# A minibinder on the protein component of bacterial ribonuclease P

The binder covered a surface of the bacterial ribonuclease P protein where hydrophobic side chains and an exposed strand edge lie among many lysines and arginines. The binder itself had 68 residues, with its contacts coming mainly from helices and strands.

Target sequence: MTAFSFKKEDRLLKRYEFIEIFTSGKTVHSSCFLAGIKKNRKERIRLGITVSKKVGKAARRNRIKRHVREFFRLHRDNLSNCWDINVIAKKKAVNASPAELERSLAELFHKSSREFPSDRQ

Starting binder: DDAEDFFLQFVAIKGSADEEVIEEAERAVRRNFPGISDERLRRLAEKARKYKYRYTYDENGELEVEID

The predicted pose of the binder on its target:
């Protein structure tokens, strides 16, 4: 359980961190999500999640957030380190099945890692 | 529309659609969506000025934005 914990240091929490990704990062897309991504110097992947209230009701938004957190927690060790990702839910995510969300997240994170291939330097 | 989602979410995180924020959003969208036309971008900016924006953090510290 704690081996795959999602700690505070793994999160994007400060407003300026989200702003920096928008202004200086890259964008990747999948069917249910948009993501901003930016290389960091933290020696870890950090996750932010943004869900607009116009996307859906609170229970639906919370469901989407849980899927994103769970995916990150279970798969981050398979990704190269040293980048921040802000996952932005599209309206399509609201009514997506769990399988659709998982496929969309897998696509999103795969594209993100290709933008920042494993750094051997 | 991914460019629209990007534009509106940036404005929402900034907290208002004042002209400095709109200019920042336009620059960010041009950089992230380099194929976007100037006409499309002007229309996004016009749409963005019509909304009101709020942002909050939920109980897990995750960002939520409201665009009205």
């Amino acid at each position: 359980m704690t081996a795959f914990s999602f700690k505070k240091e793994d999160r994007l929490l400060k407003r300026y961190e989200f702003i920096e990704i928008f202004t200086s990062g890259k964008t990747v897309h999948s069917s249910c999500f948009l993501a901003g991504i930016k290389k960091n110097r933290k020696e870890r992947i950090r996750l932010g999640i943004t869900v607009s209230k116009k996307v859906g009701k609170a229970a639906r938004r919370n469901r989407i957030k849980r899927h994103v957190r769970e995916f990150f927690r279970l798969h981050r060790d398979n990704l190269s380190n040293c980048w921040d990702i802000n996952v932005i839910a599209k309206k399509k995510a609201v009514n997506a099945s769990p399988a659709e969300l998982e496929r969309s997240l897998a696509e999103l994170f795969h594209k993100s890692s290709r933008e920042f291939p494993s750094d051997r330097q | 529309d991914d460019a629209e989602d990007f534009f509106l979410q940036f404005v929402a995180i900034k907290g208002s659609a004042d002209e400095e924020v709109i200019e920042e959003a336009e620059r960010a969208v041009r950089r992230n969506f380099p194929g976007i036309s100037d006409e499309r971008l002007r229309r996004l900016a016009e749409k963005a000025r019509k909304y009101k924006y709020r942002y909050t953090y939920d109980e897990n510290g995750e960002l939520e934005v409201e665009i009205d």

All structures and changes in binding described here were computed, not measured. Each round edited the best design so far, called the baseline, and was compared with it.

At the start, the binder's first helix lay across target F18, I19, F22, L34 and I88, and its second helix reached target F22 through T27. Its second strand paired with the backbone of target I49, V51 and K53.

## The helices and the start of the second strand

Round 1 made D5→L and E62→D. Binder D5 had only grazed target K90, while E62 formed salt bridges with target R11 and R69 and lay against I49 and K65. The change was predicted to help binding greatly, and both edits entered the baseline. L5 nestled against target L34, I88 and K90, and D62 kept the R69 bridge. Covering hydrophobic surface with leucine is a plausible explanation, but neither edit was tested alone.

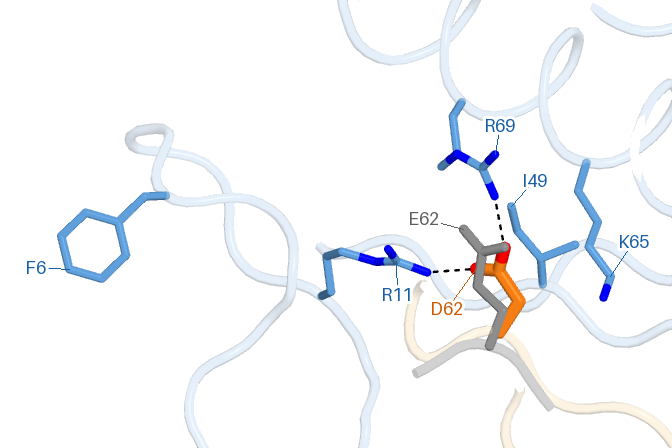
E62→D near target R11, I49, K65 and R69, with the old side chain gray, the new one orange and target residues blue. The close-ups each come from a single predicted structure, whose polar contacts are dashed; only those that persist from model to model count as bonds in the text.

Round 2 tried A28→I in the second helix, where alanine scarcely reached target F22. Predicted affinity was essentially unaltered, so the baseline stood. Isoleucine met target F22 and T23, but binder R31 lost contact with target S24, perhaps offsetting the gain.

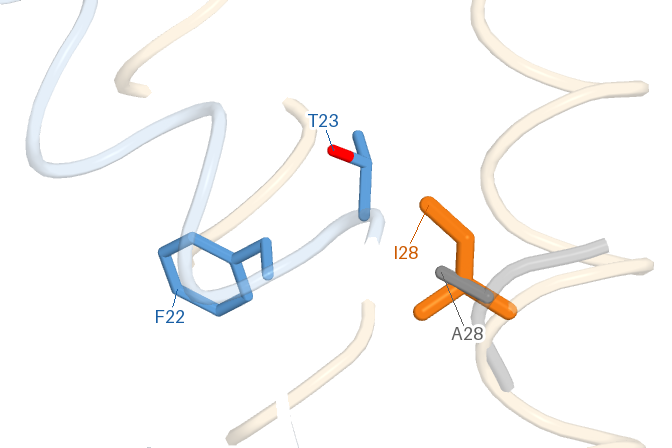
A28→I beside target F22 and T23.

Round 3 combined R31→L and N32→D. Binder R31 had hydrogen-bonded to the backbone of target F22, T23 and G25, and N32 to T27. With these edits, predicted binding went down sharply, and they were dropped. The binder shifted, L31 found no steady partner, and D32 bridged to target K90 while binder D2 lost that bridge. The original hydrogen bonds probably helped hold the binder in register.

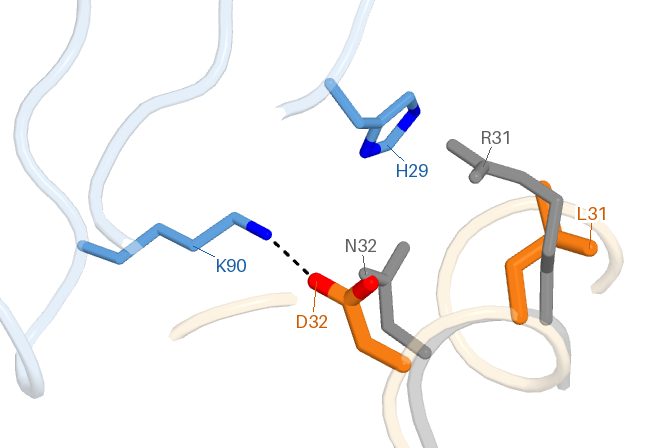
R31→L and N32→D with target H29 and K90, the old binder laid onto the new pose.

## The strands and their surroundings

Round 4 made Y51→K at a loop position that only brushed target K54. The change was predicted to be neutral and was not kept. It put a positive charge near K54, apparently at little cost in so peripheral a spot.

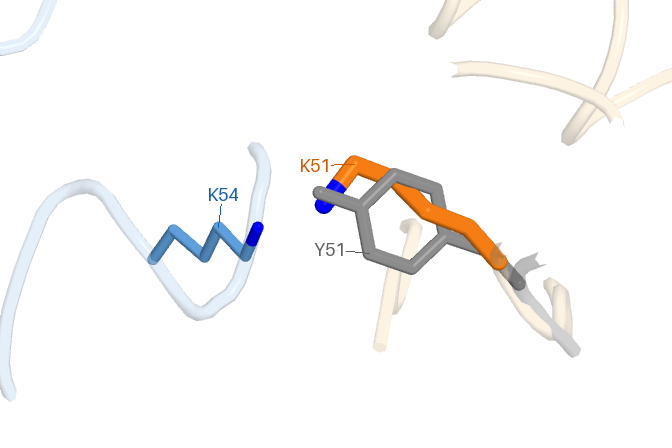
Y51→K near target K54.

Round 5 paired Q9→K with L63→F. Binder Q9 had rested on target F22 and I88, and L63 on F18 and T50. Predicted affinity was badly compromised, and the baseline stayed. F63 kept the strand's backbone bonds but lost target T50, while K9 added a contact with S52. The ring may have fitted poorly, or the lysine may have been unwelcome on a hydrophobic patch of a positively charged target.

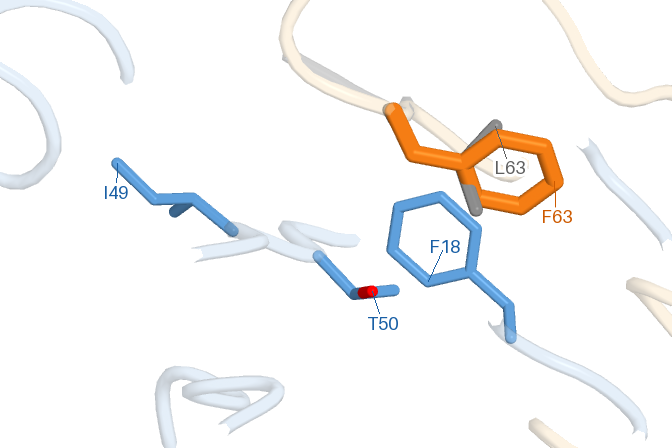
L63→F with target F18, I49 and T50.

Round 6 made E64→Y and E66→D. Binder E64 had formed salt bridges with target R61 and K65, and E66 with K53. Modelled binding went down, and the pair was discarded. D66 retained its bridge, whereas Y64 lay against target K53 and R61 without a charge to offer. Losing the bridges at position 64 was the likelier cause.

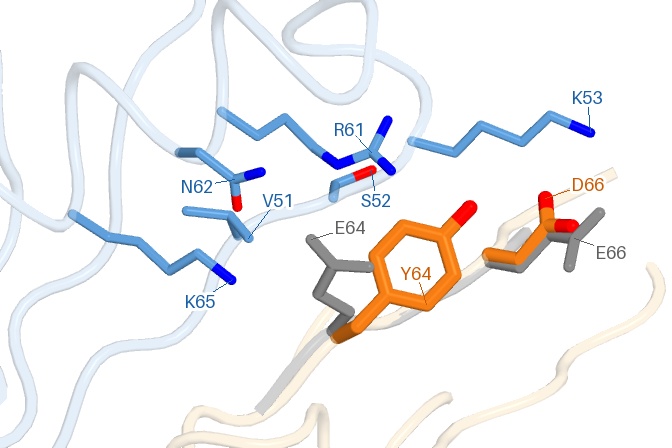
E64→Y and E66→D near target K53, R61 and K65.

Round 7 tested E20→A, a second-helix position with no steady target contact. The change was neutral for predicted binding and was left behind. Alanine made no contact either, which probably explains the indifference.

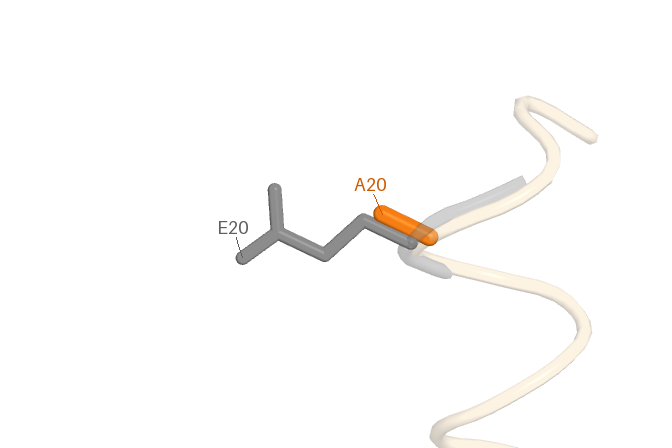
E20→A, with no target residue close enough to draw.

Round 8 brought E59→V and D62→Y. Binder E59 had no steady partner, while D62 bridged to target R69 and touched I49 and K65. Predicted affinity was compromised, so neither edit was kept. V59 remained out of contact, and Y62 spread across target F6, R11, I49 and R69 but gave up the salt bridge. An acid seems to suit this basic site better, although the round also removed the charge at position 59.

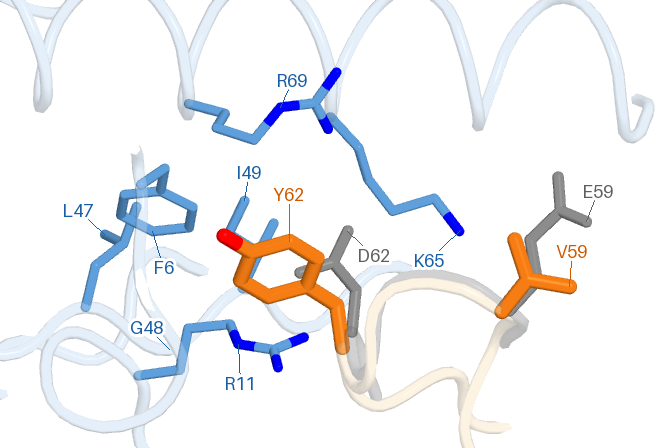
E59→V and D62→Y, with target residues including F6, R11, I49, K65 and R69.

Round 9 made I67→R, where isoleucine had just skimmed target K54. Computed binding stayed put, as did the baseline. Arginine found no steady partner and nearby contacts rearranged, suggesting that this end of the strand contributed little.

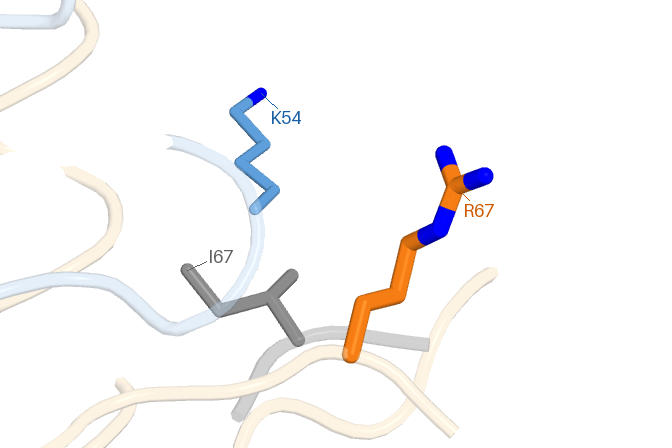
I67→R near target K54.

## The face around target F18 and F22

Round 10 combined F6→I and L63→S. Binder F6 had lain on target F22 and L34, and L63 on F18 and T50. The change was predicted to hurt binding severely and was rejected. I6 kept its partners and added target T27, while S63 preserved the strand pairing but no longer reached F18. Uncovering F18 may have been costly, as may losing the ring at position 6.

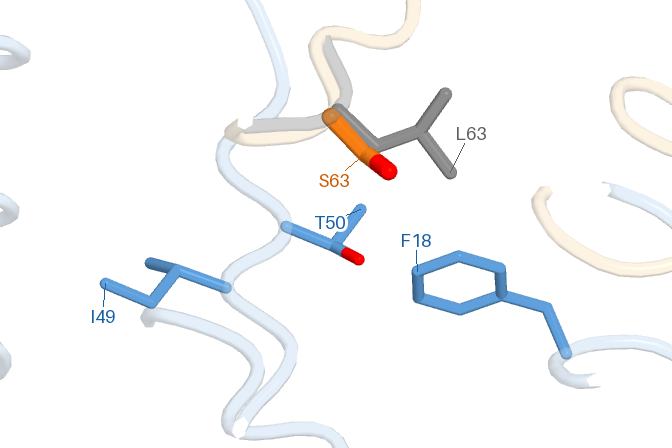
L63→S with target F18, I49 and T50.

Round 11 made D2→Q and I13→E. Binder D2 had hydrogen-bonded to target H29 and bridged to K90, while I13 sat against R15, I19 and F22. Predicted affinity fell steeply, and the baseline was retained. The complex could not be modelled with confidence, so there were no new contacts to read. Burying a charge among hydrophobic residues is generally expensive, but the removal of D2's charge could also have mattered.

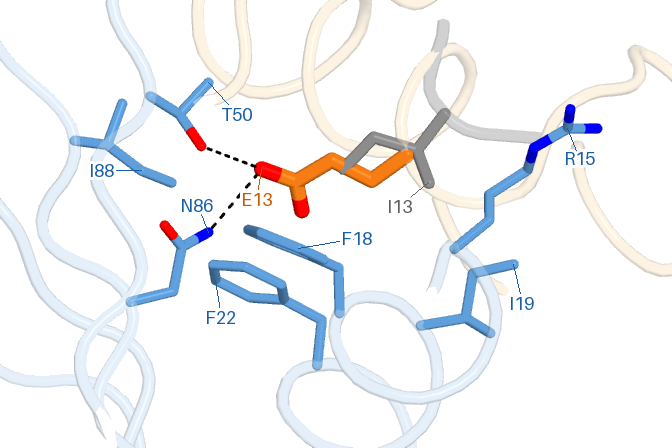
I13→E among target residues including R15, F18, I19 and F22.

Round 12 tried Q9→H alone, replacing the glutamine that rested on target F22 and I88. Predicted binding went up, and H9 joined the baseline. Histidine touched the same residues, and a few binder contacts near target H29 and K90 were actually lost, so the contacts do not explain the gain. A flat, largely uncharged ring may fit here better than flexible glutamine or lysine.

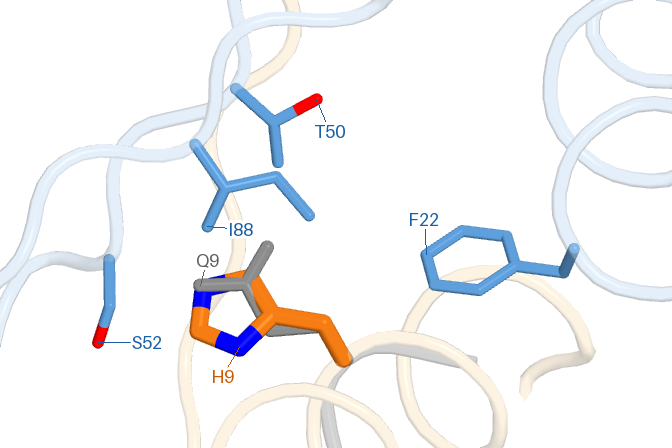
Q9→H with target F22, T50, S52 and I88.

Round 13 made L5→F, where leucine lay against target L34 and I88. The change was predicted to hurt binding, and leucine stayed. Phenylalanine kept those partners and added target K90, so no lost contact accounts for the decline. The site may simply suit a smaller, branched side chain.

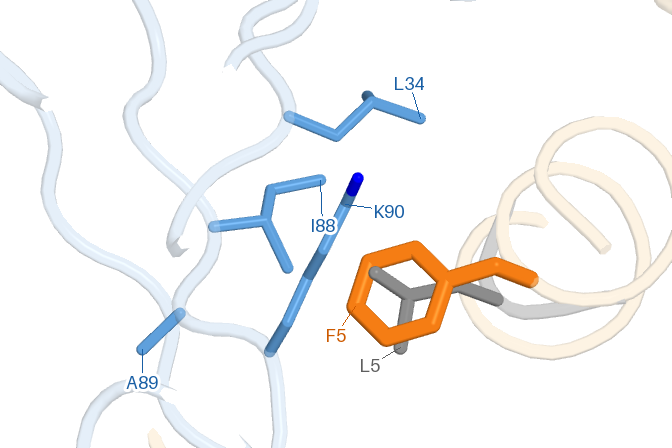
L5→F with target L34, I88, A89 and K90.

Round 14 paired I13→Q with R31→Q. Binder I13 had touched target R15, I19 and F22, and R31 had bonded to the backbone of F22, T23 and G25. Predicted affinity was heavily compromised, and both edits were dropped. Q13 lay on target F18 and F22 but lost I19, and Q31 no longer made the backbone bonds. This echoed rounds 3 and 11, suggesting a need for arginine's hydrogen bonds, isoleucine's hydrophobicity, or both.

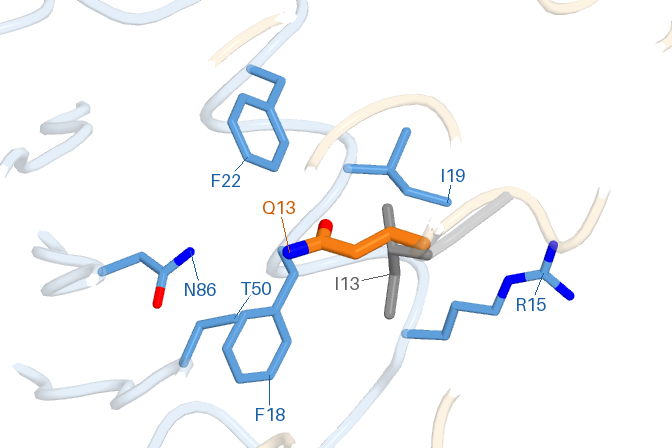
I13→Q among target residues including R15, F18, I19 and F22.

Round 15 made F33→A and L63→K. Binder F33 had only grazed target T27, while L63 lay on F18 and T50. Modelled binding went down, leaving the baseline in place. A33 had no steady contact, and K63 kept both partners and the backbone bonds. Lysine's long chain can imitate leucine, but its charge probably suited the site poorly. Removing F33 might also have loosened the binder's own fold.

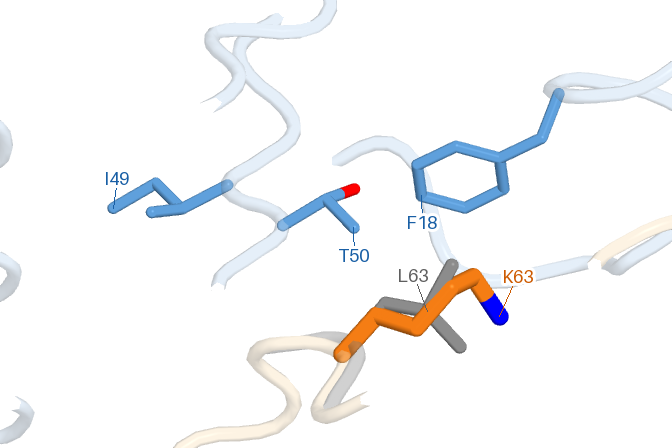
L63→K with target F18, I49 and T50.

## Aromatic positions in the loop, first helix and first strand

Round 16 tested Y51→F, at the tyrosine that brushed target K54. The change was predicted to be neutral and was not carried forward. Phenylalanine made equally little contact, supporting the view from round 4 that this position was marginal.

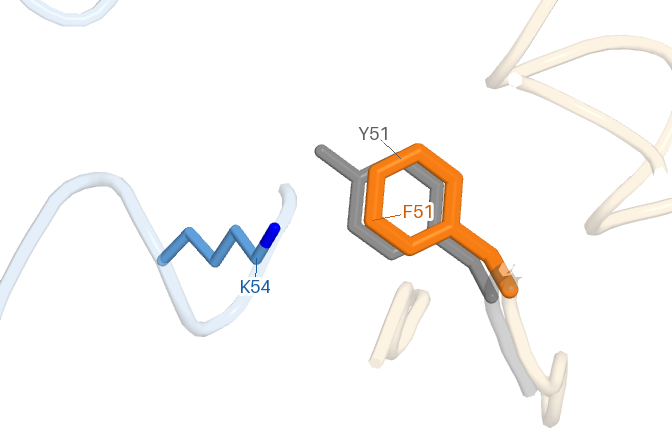
Y51→F near target K54.

Round 17 made F10→Y, where the ring rested on target F22 and T23. Predicted affinity was about the same, so F10 remained. Tyrosine kept those contacts and added target I19. The shared ring probably did the work, with the hydroxyl merely tolerated.

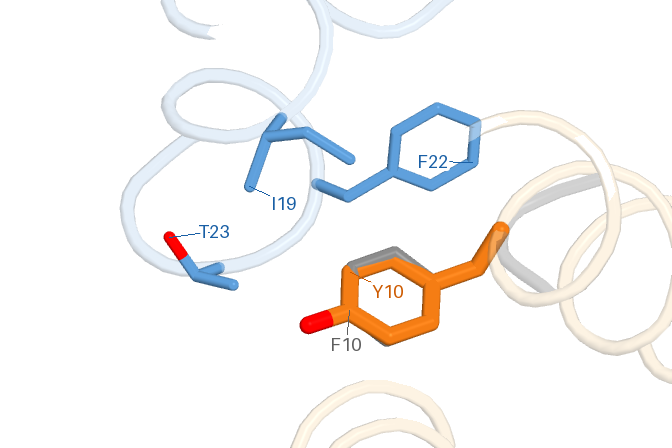
F10→Y with target I19, F22 and T23.

Round 18 combined F6→L and I67→N. Binder F6 had spanned target F22 and L34, and I67 had skimmed K54. Predicted binding dropped a long way, and the edits were set aside. L6 lost target L34, while N67 gained a hydrogen bond to K54. Since position 67 had tolerated arginine, suspicion falls on the loss of the F6 ring, a feature shared with round 10.

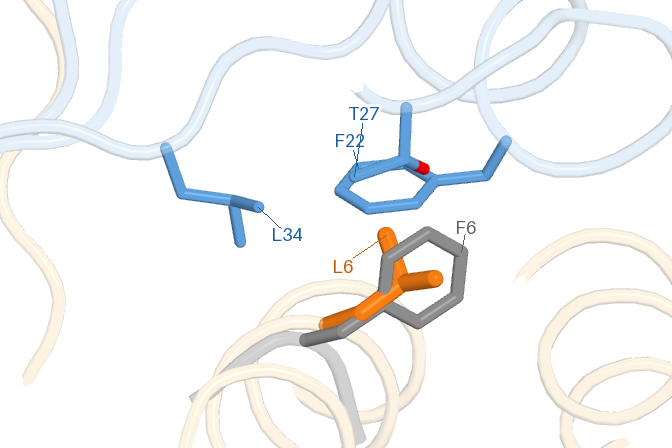
F6→L with target F22, T27 and L34.

Round 19 made Y55→W and Y57→F in the first strand. Binder Y55 had lain against target R15 and hydrogen-bonded to it, and Y57 had bonded to that residue's backbone. The change was predicted to help binding, and both edits entered the baseline. The hydrogen bonds disappeared, but W55 still lay on target R15, and F57 settled against L13, K14, R15 and F18. Broader nonpolar contact apparently outweighed the lost bonds, though the credit cannot be divided between the edits.

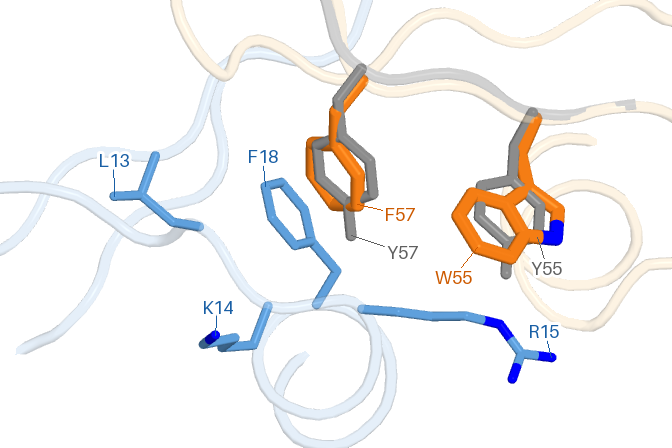
Y55→W and Y57→F with target L13, K14, R15 and F18.

## The whole interface

The best design overall came from round 19 and carried D5→L, Q9→H, Y55→W, Y57→F and E62→D. It was predicted to bind far better than the starting binder, with a confidently modelled interface.

Final binder: DDAELFFLHFVAIKGSADEEVIEEAERAVRRNFPGISDERLRRLAEKARKYKYRWTFDENGDLEVEID

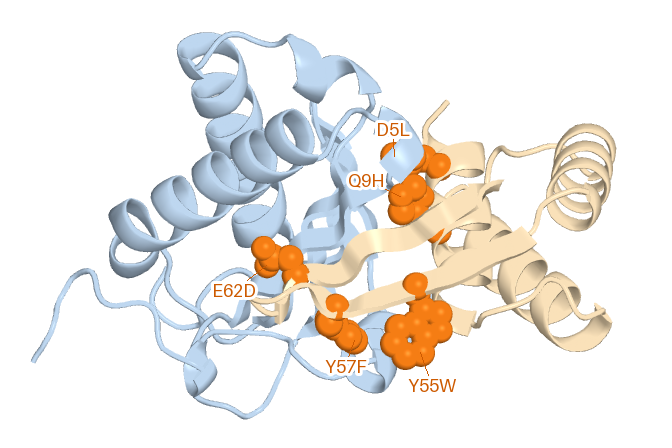
The final complex, with the target pale blue, the binder pale orange and side chains that differ from the start as orange spheres.

The predictions favor a binder that covers the target's hydrophobic face with well-fitted side chains. In binder numbering, that means leucine at 5 against target L34 and I88, histidine at 9, aromatic rings at 6 and 10 around target F22, and isoleucine at 13 beside target I19. They also favor leucine at 63 over target F18 and T50, on a strand paired with the target's edge, and tryptophan at 55 together with phenylalanine at 57 around target R15.

Around that core, the predictions favor acids at binder 62 and 64, facing target R11, R61, K65 and R69, while those at 2 and 66 paired with target K90 and K53. Binder R31 and N32 appear to anchor the second helix through hydrogen bonds. Many of these preferences rest on paired edits and are less certain than those at 5, 9 and 10. The edits tried at 20, 28, 51 and 67 made little difference on their own. The predictions argue against charged or polar replacements at 13 and 63, against trading salt bridges for bulk, and against assuming that a larger side chain will fit better.